User: How can a small protein grip a site built mostly of β-strands, mixing backbone hydrogen-bonding groups, greasy patches and charges? The target is the DipZ thioredoxin-like C-terminal domain-containing protein from Actinomycetota: MPLNGFALDGVWRVADESATARGGSALEAHFQARRVFLVLSSKGNRRRAVRVLLDGRPVSAAEAGADVRDGRLEVAAQRLYRLVSLPEVEDRTLRLELPPDVTGYAFTFG

The starting minibinder is: SDYYYPQAVTIYPEDDDDDDDDDDGKKKIRIEIALTVLELETGKHRRVSKYFDVDASLSEDEKIRIGLKRLKEFREYVKENIDKIKFQ

Expert: This binder pairs its first strand with the target's backbone and lays a helix alongside. All structures and outcomes here are computed, not measured.

User: Does Glu80→Lys make it a better binder?

Expert: No, predicted binding is about the same. Neither side chain at this helix position keeps a target contact, which probably explains why reversing the charge matters little.

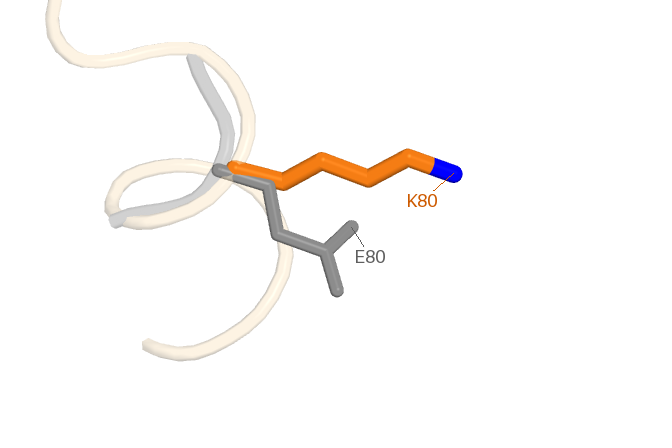
Glu80→Lys, with no target residue near enough to draw; close-ups show old side chains gray, new ones orange and target residues blue. In every panel, a dashed line is a polar contact in that particular model; the discussion ignores those that don't recur across predictions.

User: Consider Leu68→Val. Does it raise, lower or preserve binding?

Expert: It lowers predicted binding sharply. From the helix, leucine grazes target Val39, Ala106 and Thr108; with valine, no reliable complex emerges. Leucine's reach and shape may matter.

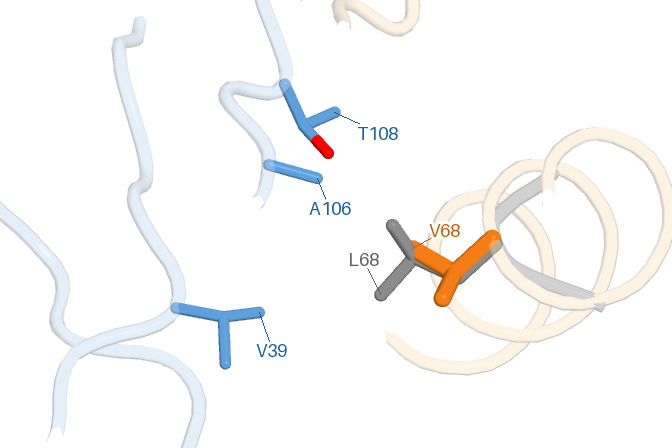
Leu68→Val, overlaid on the earlier pose, with target Val39, Ala106 and Thr108.

User: True or false: Tyr4→Glu would outperform the current lead.

Expert: False, it is predicted to fall far behind. This strand tyrosine rests against target Leu8, Val14, Ser18 and Ala19. Glutamate leaves the pose uncertain, plausibly because a carboxylate cannot replace a broad ring on that largely nonpolar patch.

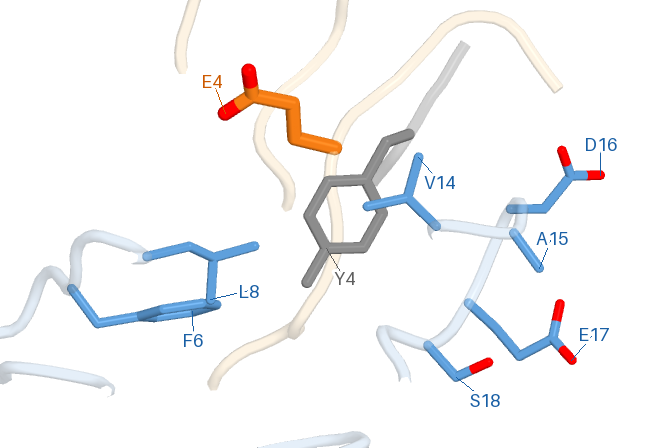
Tyr4→Glu, overlaid on the earlier pose, near target Leu8, Val14 and Ser18.

User: Would dropping Ile11→Tyr mean missing a better binder?

Expert: No, predicted binding declines steeply. Isoleucine lies against target Thr108 and pairs its backbone with target Phe109. The tyrosine design has no dependable placement; its ring may be too bulky here.

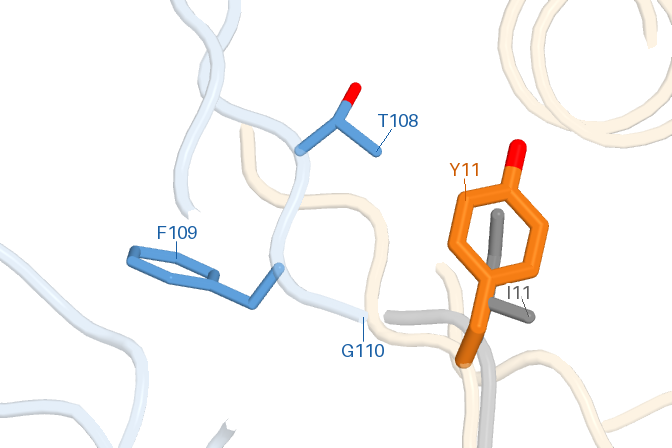
Ile11→Tyr beside target Thr108, Phe109 and Gly110.

User: Does Gln7→Asn with Leu40→Arg bind less or more avidly?

Expert: Much less avidly, by prediction, with no trustworthy pose. Gln7 in the lead hydrogen-bonds to the backbones of target Glu17 and Phe107, while loop residue Leu40 touches target Val14. A shorter amide or a charge beside valine could be responsible.

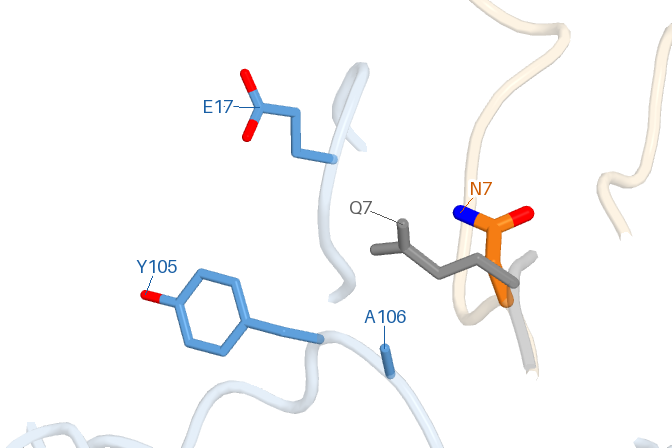
Gln7→Asn beside target Glu17, Tyr105 and Ala106.

User: Tyr12→Arg plus Leu40→Gln: good idea or bad?

Expert: Bad; predicted binding plunges and the docking becomes uncertain. In the lead's loops, Tyr12 only brushes target Pro2, and Leu40 meets target Val14. Both designs that make position 40 polar suffer, but neither isolates it.

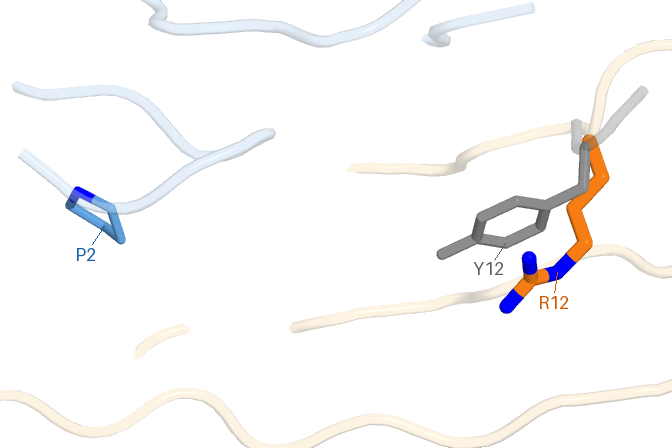
Tyr12→Arg beside target Pro2.

User: Does Ile11→Leu improve the binder?

Expert: No, the prediction is essentially unchanged, so isoleucine stays. Leucine keeps the backbone bond to target Phe109 and trades contact with target Thr108 for Gly110. A similarly sized aliphatic group seems to fit where tyrosine does not.

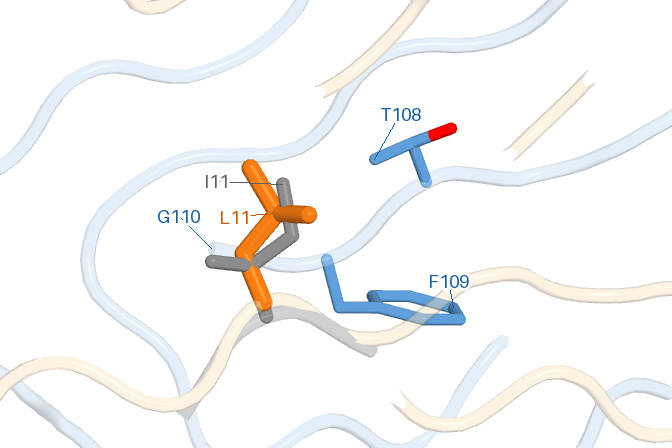
Ile11→Leu beside target Thr108, Phe109 and Gly110.

User: Consider Tyr3→Ser with Thr10→Ile. What happens to binding?

Expert: It is predicted to fall greatly, leaving no convincing complex. On the lead's strand, Tyr3 skims target Ala15 and Asp16, and Thr10 hydrogen-bonds to target Asn4. Isoleucine lacks threonine's hydroxyl, though either substitution could be at fault.

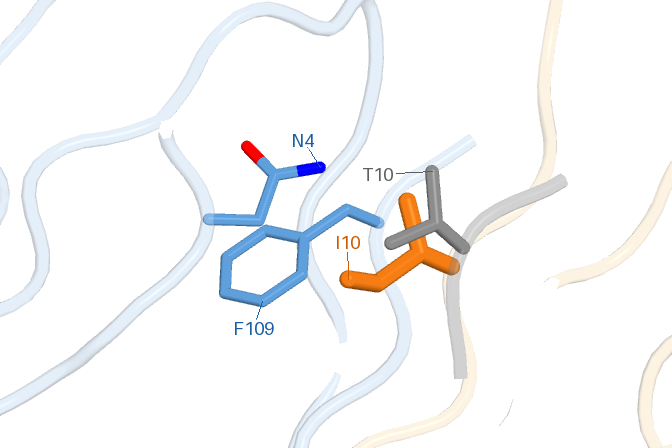
Thr10→Ile, overlaid on the earlier pose, with target Asn4 and Phe109.

User: True or false: Leu68→Phe would beat the current lead.

Expert: False, it is expected to do far worse. Leucine's light contacts with target Val39, Ala106 and Thr108 give way to an unresolved pose. Since smaller valine also suffers, this position appears to need a close fit.

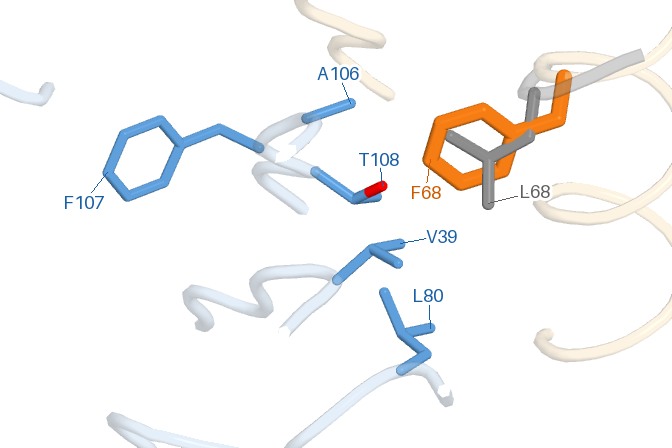
Leu68→Phe near target Val39, Leu80, Ala106 and Thr108.

User: I'm tempted to skip Val9→Ile. Would I miss a better binder?

Expert: Yes, it is predicted to bind better and becomes the current lead. Isoleucine retains valine's backbone bonds to target Phe107 and Phe109 and its contact with target Thr108. Binder Gln7 and Leu68 now nestle against target Glu17 and Val39 respectively, while binder Ala8 loses target Phe109. The extra carbon may adjust the packing while preserving a strand-friendly branched shape.

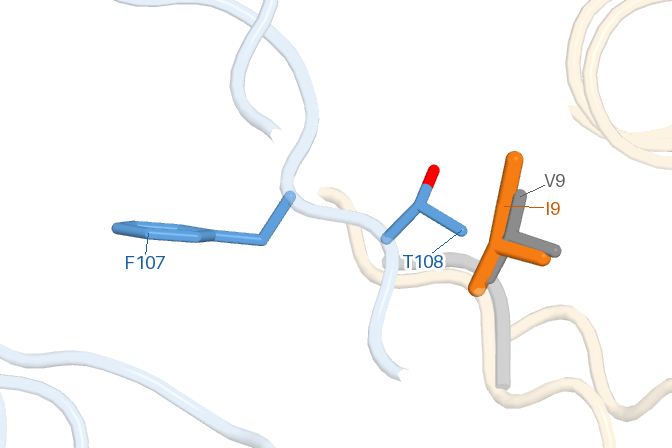
Val9→Ile beside target Phe107 and Thr108.

User: Is Glu60→Asp with Leu71→Phe more or less avid than this lead?

Expert: Far less avid in the model, with no settled pose. On the lead's helix, Glu60 touches target Phe37 and forms a salt bridge with target Arg35, while Leu71 grazes target Ala106. Lost reach or added bulk might explain it.

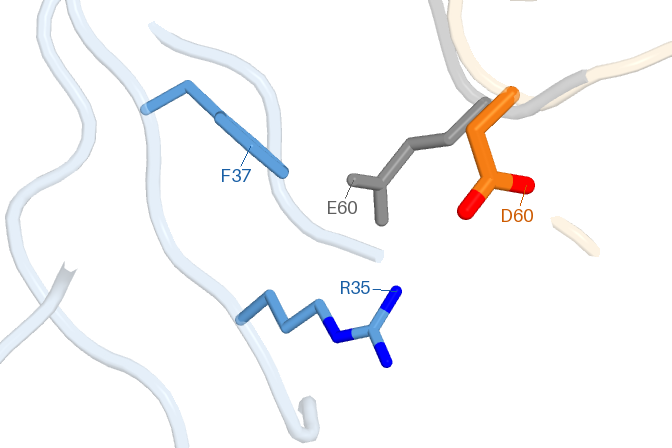
Glu60→Asp, overlaid on the earlier pose, with target Arg35 and Phe37.

User: Leu71→Lys: good or bad for binding?

Expert: Bad; predicted affinity drops heavily, and the binder cannot be placed reliably. Leucine's faint contact with target Ala106 hardly explains that. It may instead support the binder's own packing.

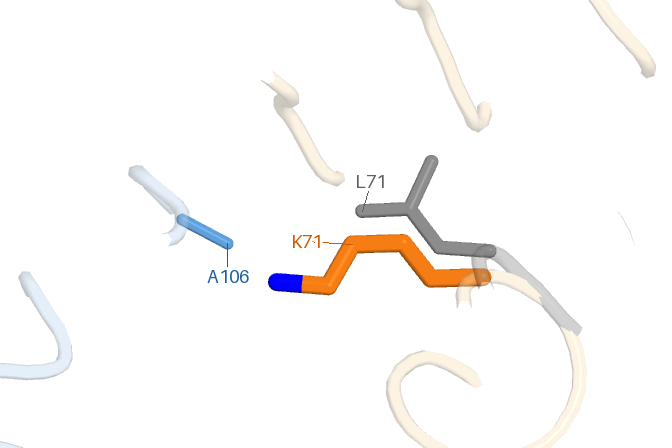
Leu71→Lys, overlaid on the earlier pose, with target Ala106.

User: Does Leu68→Phe help now that the lead carries Ile9?

Expert: No, it is again predicted to be much worse. Leucine now sits against target Val39, and phenylalanine yields no credible docking, consistent with a space too tight for the ring.

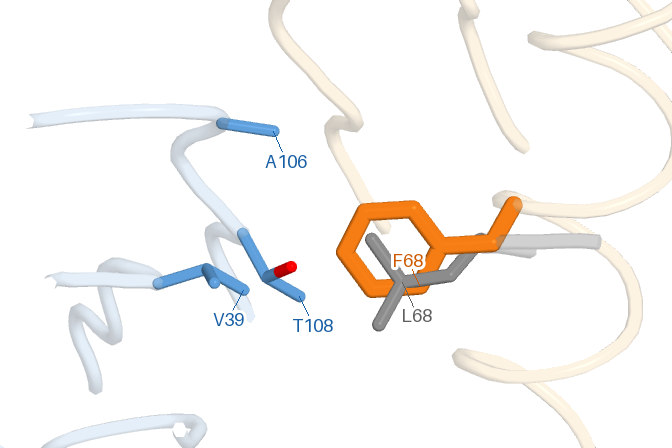
Leu68→Phe beside target Val39, Ala106 and Thr108.

User: Consider Pro6→Gln. Does binding rise, fall or hold?

Expert: It rises in the prediction, making this the current lead. Glutamine keeps proline's contact with target Phe6 and adds a hydrogen bond to that residue's backbone. Proline has no hydrogen-bond donor, so glutamine plausibly suits this strand better. Binder Lys79 also gains packing against target Asp16.

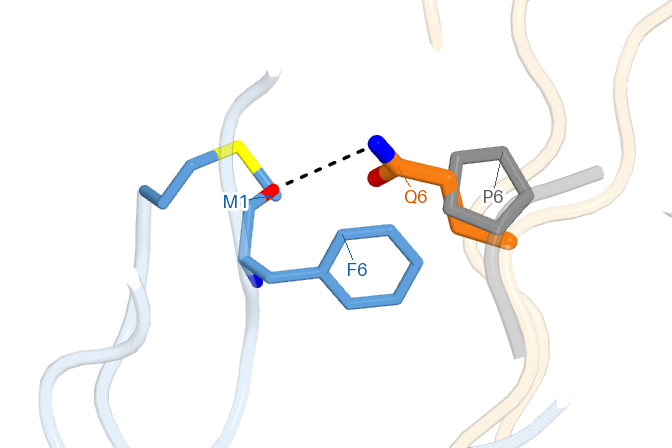
Pro6→Gln beside target Met1 and Phe6.

User: True or false: Tyr5→His would outperform the current lead.

Expert: False, its predicted binding is far weaker. Tyrosine lies against target Asp16 and pairs with its backbone. Histidine instead hydrogen-bonds to target Glu28, and binder Glu60 loses its packing against target Arg35. This suggests a shifted binder, though the contacts do not say why it shifts.

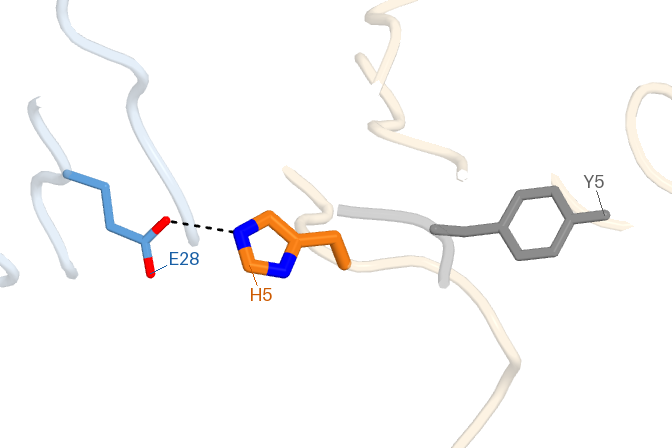
Tyr5→His with target Glu28, the old binder overlaid on the new pose.

User: Would omitting Glu41→Lys with Glu60→Gln cost me a better binder?

Expert: Yes, the pair improves predicted binding and becomes the current lead. Loop position 41 has no lasting target contact before or after. Gln60 gives up the salt bridge to target Arg35 and the contact with target Phe37, but leans on Arg35 and hydrogen-bonds to the backbone of target Gly110. That bond or the binder's reduced negative charge might help; neither substitution can take sole credit.

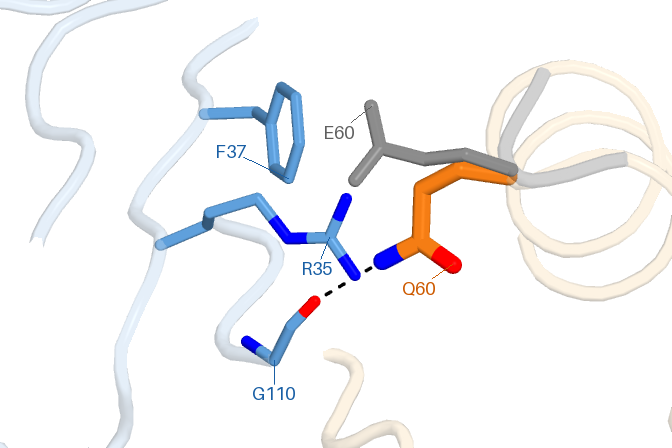
Glu60→Gln beside target Arg35, Phe37 and Gly110.

User: Does Tyr4→Pro bind less or more avidly?

Expert: Much less avidly, the model says. Proline loses tyrosine's contacts with target Leu8, Val14, Ser18 and Ala19, and binder Ser1 and Tyr5 release target Asp16. A new bond from binder Gln7 to the backbone of target Tyr105 evidently cannot compensate. As with glutamate, losing the ring probably hurts, and proline may also distort the strand.

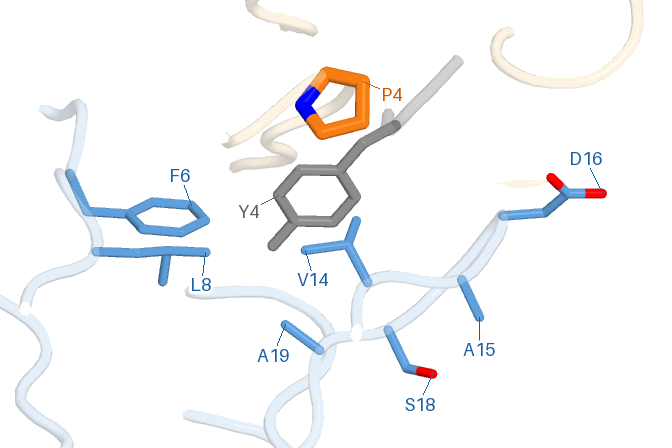
Tyr4→Pro near target Leu8, Val14, Ser18 and Ala19.

User: Tyr5→Leu: good idea or bad?

Expert: Neither; predicted binding holds about steady, and tyrosine stays. Leucine preserves the backbone bond to target Asp16, although its packing there and binder Ser1's hydrogen bond disappear. Compared with histidine, this suggests that backbone pairing matters more than the ring.

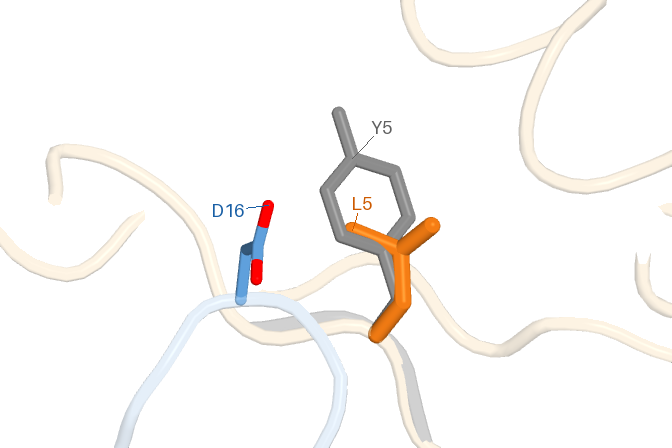
Tyr5→Leu beside target Asp16.

User: Which design is best overall?

Expert: The one carrying Pro6→Gln, Val9→Ile, Glu41→Lys and Glu60→Gln, with a confidently modelled interface and far better predicted binding than the start: SDYYYQQAITIYPEDDDDDDDDDDGKKKIRIEIALTVLELKTGKHRRVSKYFDVDASLSQDEKIRIGLKRLKEFREYVKENIDKIKFQ

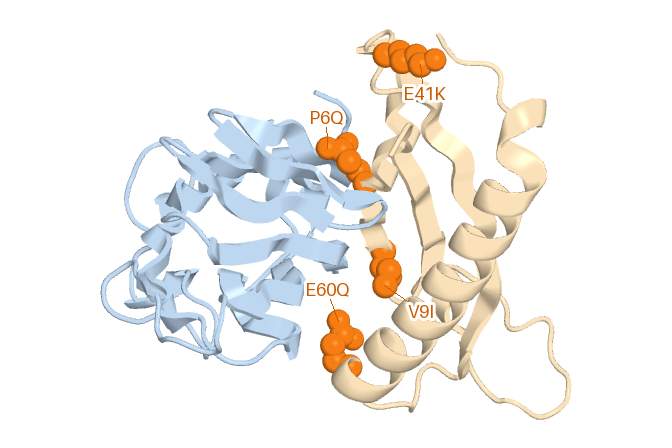
The final complex, target pale blue and binder pale orange, with changed side chains as orange spheres.

User: What does this target want from a binder?

Expert: The predictions favor a strand whose positions 5, 7, 9 and 11 pair with the backbones of target Asp16, Phe107 and Phe109. Along it, they favor tyrosine at 4 for the nonpolar patch, tyrosine or leucine at 5, glutamine at 6, isoleucine at 9, and isoleucine or leucine at 11.

On the helix, they favor leucine at 68 and 71. Binder Ile64 covers target Phe37, Leu80 and Thr108, while binder Asp61, Arg75 and Lys79 meet opposite charges, though these four go untested. Support for binder Gln7, Thr10, Leu40, Lys41 and Gln60 comes only from paired substitutions.

The predictions disfavor glutamate or proline at 4, histidine at 5, tyrosine at 11, valine or phenylalanine at 68, and lysine at 71.